Researcher: The target is an EthD domain-containing protein from leotiomyceta, possibly just one domain of it.

Target sequence: MESQQLLALTICGYKKSDISEEDYRHYMTKVHAPLVAGLMEKYGFVSWNMTHNTSATRPEMAKLYDPQFANVADYDAIVQIVFKDVDDFVRMKADPHFMKSVTPDHEKFADTKRSKYVTHLREE

Starting minibinder: QDLLDYLKQINPDELKKNPKKVIQQAYRLIKEEAADDDDDIDDDMIYYFAKFLYEFLKHYYGLNFTFDEFLEIVRQQ

Co-folded model of the target and the binder:
Amino acid sequence: MESQQLLALTICGYKKSDISEEDYRHYMTKVHAPLVAGLMEKYGFVSWNMTHNTSATRPEMAKLYDPQFANVADYDAIVQIVFKDVDDFVRMKADPHFMKSVTPDHEKFADTKRSKYVTHLREE
Amino acid sequence: QDLLDYLKQINPDELKKNPKKVIQQAYRLIKEEAADDDDDIDDDMIYYFAKFLYEFLKHYYGLNFTFDEFLEIVRQQ
Repeated sequence: MESQQLLALTICGYKKSDISEEDYRHYMTKVHAPLVAGLMEKYGFVSWNMTHNTSATRPEMAKLYDPQFANVADYDAIVQIVFKDVDDFVRMKADPHFMKSVTPDHEKFADTKRSKYVTHLREE
Repeated sequence: QDLLDYLKQINPDELKKNPKKVIQQAYRLIKEEAADDDDDIDDDMIYYFAKFLYEFLKHYYGLNFTFDEFLEIVRQQ
């Protein structure tokens, strides 16, 4: 069976300098993500995940004991969103509720000027 | 009528001739969506709507406006 090719948007983000690591994680997981969840369902998103680099986990890279891993990324969080068509994401961003409630909310926790973005072809 | 579908179907010559008409129609579509969701139209929504619309129209059709000029047209709707 031939499956539809999926796309992923990966957001590599940084916390605002004036909030703690714990407050950043709490806000993203308990406040911001719930604002978006209904919209992701409305527009038929396939899946999403969120991971955080914390002061507790960052030293774990050294425990791989391999100089291959010396060039370590310093993002505070990585979010990956999977969708069938970029138009699904565009329609979500153009939703009035997203514009009113979600877009401005990013400024409460993220240093959006530092964020990096990539759209990937998801291999099956 | 879906906003994105409308925006993809615009006649480029009509957009060049009368960009305000296109902006008015797009704004009407977003107002209808907001009303269906019981959302108010506020300054944040207007700003982000203008930003989305500007980037879409510039990318697909080209525009001779700066964003500030474009935003002012949207705010006059």

Modeller: All structures and binding outcomes here are computed predictions, not measurements.

Researcher: Does Asp42→Asn/Tyr48→Asp make this binder a weaker binder of the target?

Modeller: Yes, it is predicted to be weaker, with no reliable docking. In the starting design, our template, binder Asp42 touches target Lys100, and Tyr48 covers target Met99, Thr103 and Pro104. A short, charged aspartate probably suits that largely nonpolar patch poorly, though either edit could be responsible.

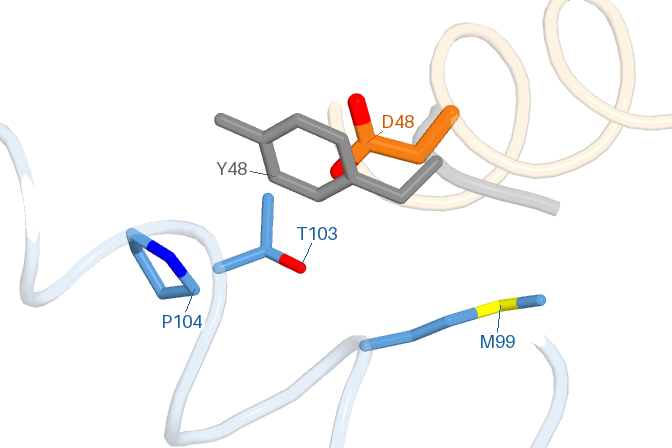
Tyr48→Asp beside target Met99, Thr103 and Pro104, with the old side chain gray, the new one orange and target residues blue. Each close-up shows one of several predicted models, with close polar atoms joined by dashes; some don't hold up in repeat predictions, and the text doesn't count them.

Researcher: Would you expect Asp37→Glu/Met45→Val/Tyr60→Arg to loosen the binder's hold?

Modeller: No, the predicted hold tightens. Glu37 keeps the salt bridge to target Lys42 while escaping the negative charge of target Asp95. Val45, in helix 4, adds target Pro96 and Lys100 to methionine's contact with Met99, and binder Asp42 gains a salt bridge to Lys100. Position 60 makes no lasting contact either way. The edits share the credit, and this design becomes the template.

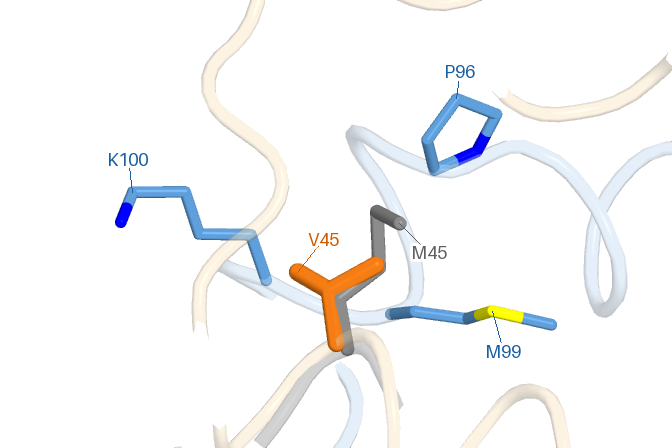
Met45→Val with target Pro96, Met99 and Lys100.

Researcher: Following Asp5→Arg/Glu33→Gly/Phe49→Leu, how does the binder compare with the template?

Modeller: Predicted binding is far worse, and its placement is uncertain. In the template, Asp5 pairs with target Arg91, Glu33 pairs with target Lys42 and rests against Pro96, and Phe49 touches target Met99. Arginine might repel Arg91, glycine removes a side chain and can destabilize a helix, and leucine offers less surface than phenylalanine.

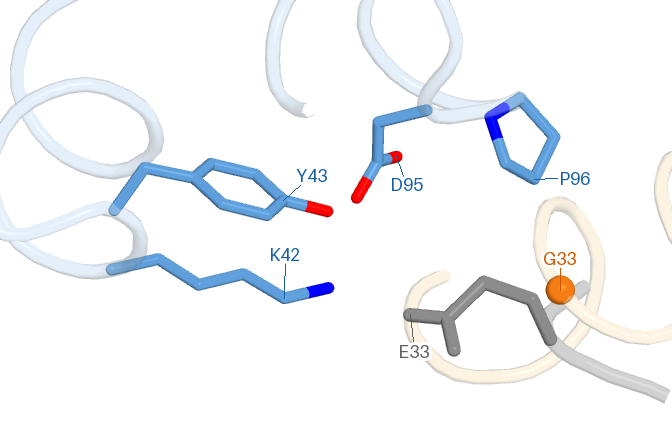
Glu33→Gly overlaid on the earlier design's pose, near target Lys42, Tyr43, Asp95 and Pro96.

Researcher: Relative to the template, is Asp2→Tyr/Leu4→Asp/Glu33→Tyr tighter or looser?

Modeller: Much looser in the prediction, with no dependable pose. Tyrosines cannot make the salt bridges from Asp2 to target Arg91 or Glu33 to target Lys42. Leu4, in helix 1, lies against target Asp87, Val90 and Arg91, where aspartate would put a charge beside both a nonpolar side chain and another acid.

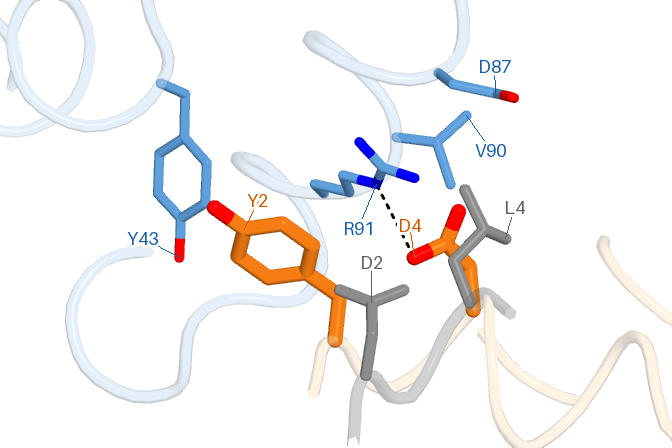
Leu4→Asp and Asp2→Tyr with target Tyr43, Asp87, Val90 and Arg91.

Researcher: Does Asp5→Leu/Glu33→Ala/Ala34→Asn weaken binding?

Modeller: Yes, greatly, by prediction, and no convincing complex emerges. The acids that pair with target Arg91 and Lys42 are gone. Ala34, in helix 3, sits against target Pro96, and the larger, polar asparagine may fit that ring badly.

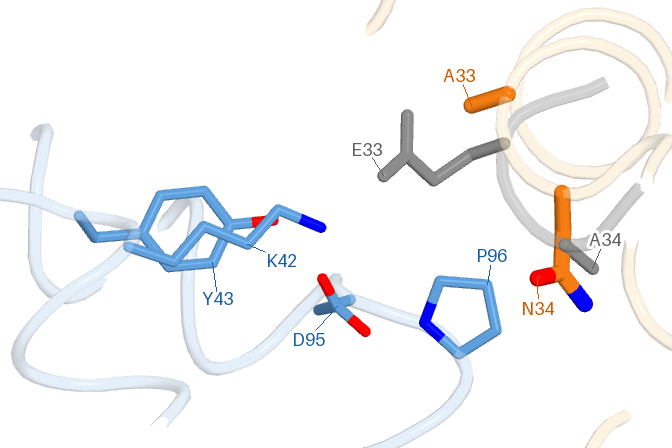
Glu33→Ala and Ala34→Asn near target Lys42, Tyr43, Asp95 and Pro96.

Researcher: Would you expect Leu3→Glu to loosen the hold?

Modeller: Yes, the modelled hold loosens sharply, leaving the pose in doubt. Leu3 only grazes target Ala94, so its contacts don't explain the loss. It may help support helix 1 within the binder.

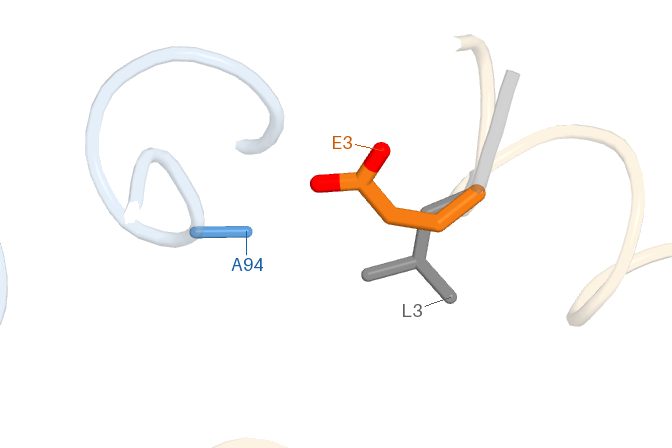
Leu3→Glu beside target Ala94.

Researcher: How does the binder compare following Leu4→Asn/Glu33→Arg/Glu37→Asp?

Modeller: It is predicted to bind far worse and finds no clear placement. Asparagine replaces the nonpolar side chain against target Val90, while arginine brings positive charge where Glu33 pairs with target Lys42. Asp37 shortens the other partner of Lys42, although it forms that bridge in the starting design.

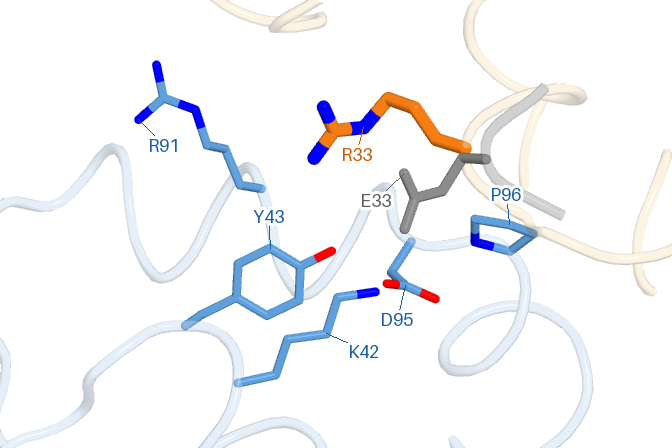
Glu33→Arg overlaid on the earlier design's pose, with target Lys42, Tyr43, Arg91, Asp95 and Pro96.

Researcher: Is Lys8→Ala/Tyr48→Ser/Phe52→Gln tighter or looser than the template?

Modeller: Far looser, as computed, with no trustworthy pose. Alanine cannot replace Lys8's salt bridge to target Asp87. In helix 4, Tyr48 covers target Met99, Thr103 and Pro104, and Phe52 covers Val90, Ala94 and Met99. Replacing both rings with smaller polar groups plausibly strips away much of the hydrophobic contact.

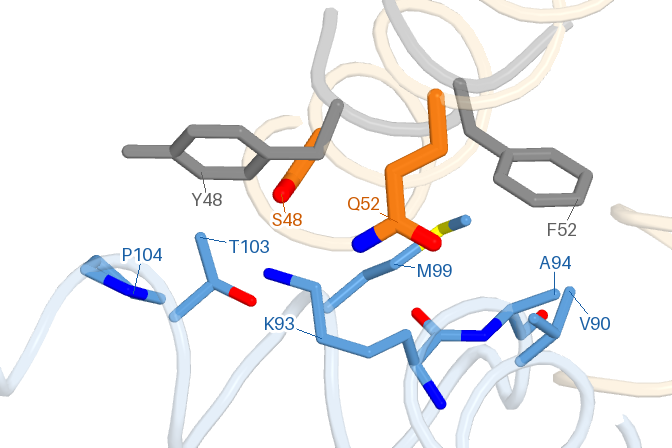
Phe52→Gln and Tyr48→Ser overlaid on the earlier design's pose, with target Val90, Lys93, Ala94, Met99, Thr103 and Pro104.

Researcher: Does Leu4→Val/Asn11→Ser/Ile30→Met make a weaker binder?

Modeller: Yes, the prediction is weaker. Val4 still meets target Val90 and Arg91 but no longer reaches Asp87, which binder Lys8 now lies against. Met30 keeps isoleucine's contact with target Pro96 but loses Met99, as does binder Val45. Position 11 stays out of steady contact. Shape seems to matter as well as hydrophobicity.

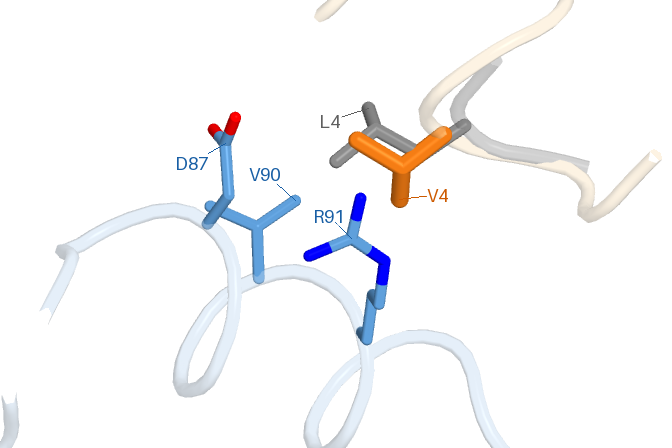
Leu4→Val with target Asp87, Val90 and Arg91.

Researcher: Would you expect Glu33→Tyr alone to loosen the hold?

Modeller: Yes, it is predicted to loosen greatly, with no settled pose. So this edit is damaging even without its earlier companions. Glu33 sits among target Lys42, Asp95 and Pro96; tyrosine gives up the salt bridge, and its ring may be too bulky there.

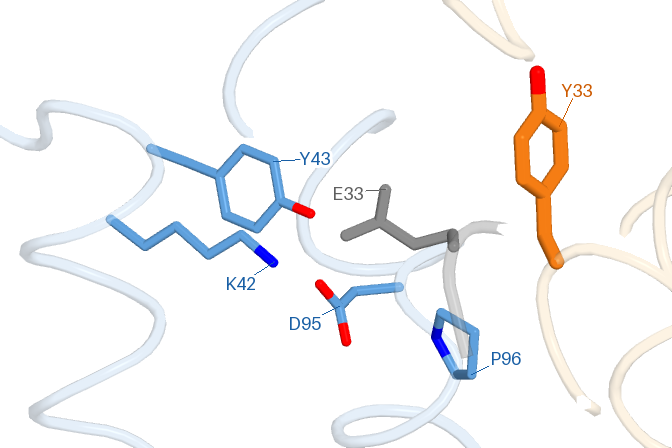
Glu33→Tyr near target Lys42, Tyr43, Asp95 and Pro96.

Researcher: Following Glu33→Gln/Asp44→Gln, how does binding compare?

Modeller: It is predicted to be better. Gln33 gives up the Lys42 bridge but stays against target Pro96 and hydrogen-bonds to target Tyr43 and Asp95. An amide can donate a hydrogen bond to the acid that glutamate likely repels. Gln44 touches target Pro104 and hydrogen-bonds to the Lys100 backbone, where Asp44 has no steady contact. Either edit may supply the gain, which comes despite binder Asp42 losing its Lys100 bridge and Glu37 nearing Asp95. This is the new template.

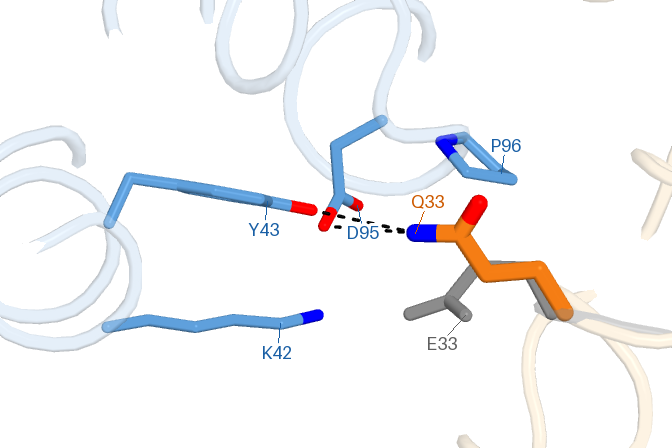
Glu33→Gln with target Lys42, Tyr43, Asp95 and Pro96.

Researcher: Relative to that template, is Asp40→Tyr/Gln44→Tyr tighter or looser?

Modeller: Much looser, the prediction says. Loop residue Asp40 forms a salt bridge with target Lys100, which Tyr40 merely brushes, and Tyr44 keeps none of glutamine's contacts. Binder Asp42 takes over the bridge, but Glu37 loses target Lys42 and Tyr48 loses target Pro104, suggesting a wider shift.

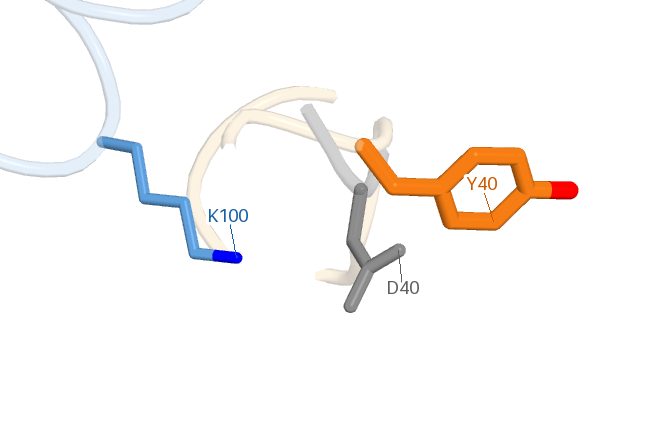
Asp40→Tyr beside target Lys100.

Researcher: Does Gln33→Trp/Glu37→Asn weaken the binder?

Modeller: Yes, predicted binding is far weaker. Trp33 touches target Ala94 and Pro96 without glutamine's hydrogen bonds, and Asn37 trades the Lys42 bridge for contact with Pro96. Binder Phe49 reaches Pro96 and Asp40's backbone bonds to target Lys100, but Ile30 and Ala34 lose their contacts. The large ring may displace helix 3.

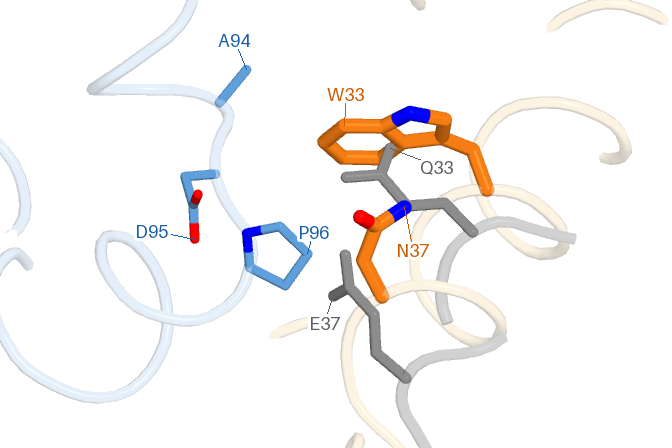
Gln33→Trp and Glu37→Asn, with the old binder overlaid on the new pose, near target Ala94, Asp95 and Pro96.

Researcher: Would you expect Leu4→Ala/Ala34→Met/Val45→Thr to loosen the hold?

Modeller: Yes, substantially, in the model. Ala4 retains only target Arg91, Thr45 keeps target Lys100 but loses Met99, and Met34 still meets target Pro96. Binder Gln33 loses its hydrogen bonds, and Lys8 approaches the like-charged Arg91. New contacts from binder Phe52 to Lys93 and Phe56 to Val90 apparently don't compensate.

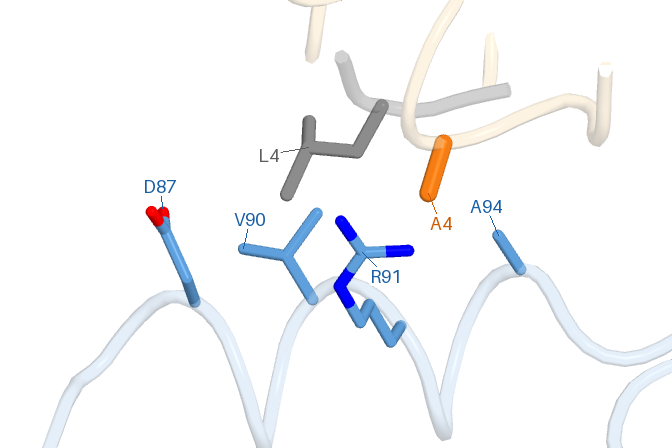
Leu4→Ala with target Asp87, Val90, Arg91 and Ala94.

Researcher: How does Leu4→Gln/Gln33→Asp/Val45→Leu compare with the template?

Modeller: Its computed binding is far worse, and the docking is unreliable. Glutamine puts a polar group by target Val90, and aspartate puts a short acid where Gln33 bonds to target Tyr43 and Asp95. Leucine also alters the shape meeting target Met99 and Lys100. Their separate effects are unknown.

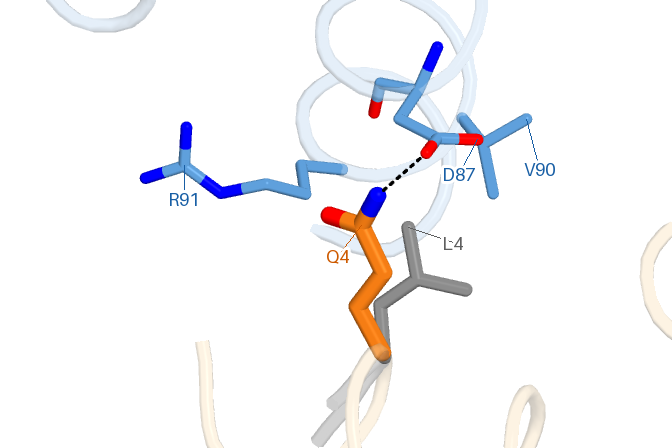
Leu4→Gln with target Asp87, Val90 and Arg91.

Researcher: Is Asp39→Val tighter or looser than the template?

Modeller: Tighter, by prediction. In the loop after helix 3, Asp39 touches target His97 but lies near the like-charged Asp95. Valine removes that charge and nestles against target Pro96, His97 and Lys100. Binder Glu37 gains contact with Pro96 and a hydrogen bond to the His97 backbone. Asp40 swaps its Lys100 salt bridge for a hydrogen bond through its own backbone, and Ile30 loses target Met99. Less repulsion and a closer fit probably explain the gain, and the edit is kept.

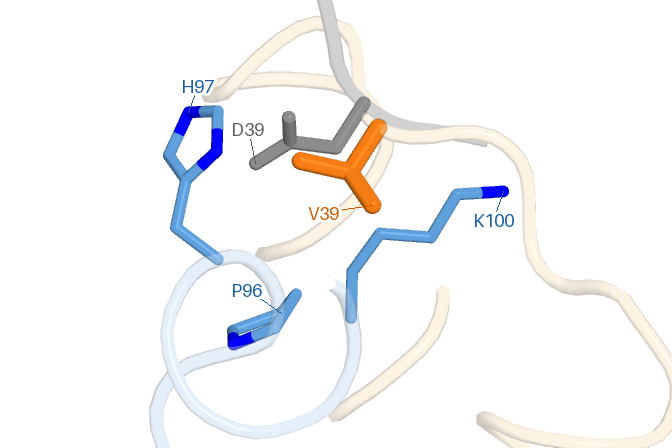
Asp39→Val with target Pro96, His97 and Lys100.

Researcher: Which design is best overall?

Modeller: That one, carrying Glu33→Gln/Asp37→Glu/Asp39→Val/Asp44→Gln/Met45→Val/Tyr60→Arg. It has a confidently modelled interface and is predicted to bind far better than the start.

Final sequence: QDLLDYLKQINPDELKKNPKKVIQQAYRLIKEQAADEDVDIDDQVIYYFAKFLYEFLKHRYGLNFTFDEFLEIVRQQ

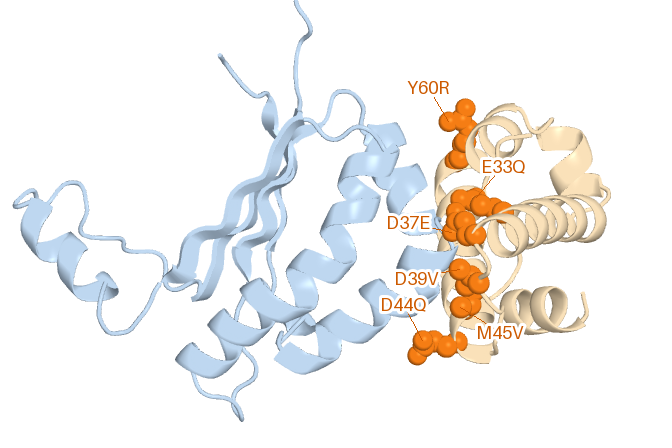
The final complex, with the target pale blue, the binder pale orange and side chains that differ from the start as orange spheres.

Researcher: What does this target want from a binder?

Modeller: The predictions favor well-fitted nonpolar side chains: binder Leu4 and Phe52 at target Val90, Ile30, Ala34 and Val39 around Pro96, Tyr48 and Phe49 at Met99, and Val45 at Lys100. Around these they favor complementary charges, with binder Asp2 and Asp5 at target Arg91, Lys8 at Asp87, Glu37 at Lys42, and a loop aspartate at Lys100. Much of that support comes from combined edits.

Near target Asp95 they prefer neutral side chains, valine at binder position 39 and a hydrogen-bonding glutamine at 33, the latter favored together with Gln44. They argue against bulky rings at 33, glutamate at 3, smaller or polar replacements for Leu4, and trading the helix 4 aromatics for polar groups.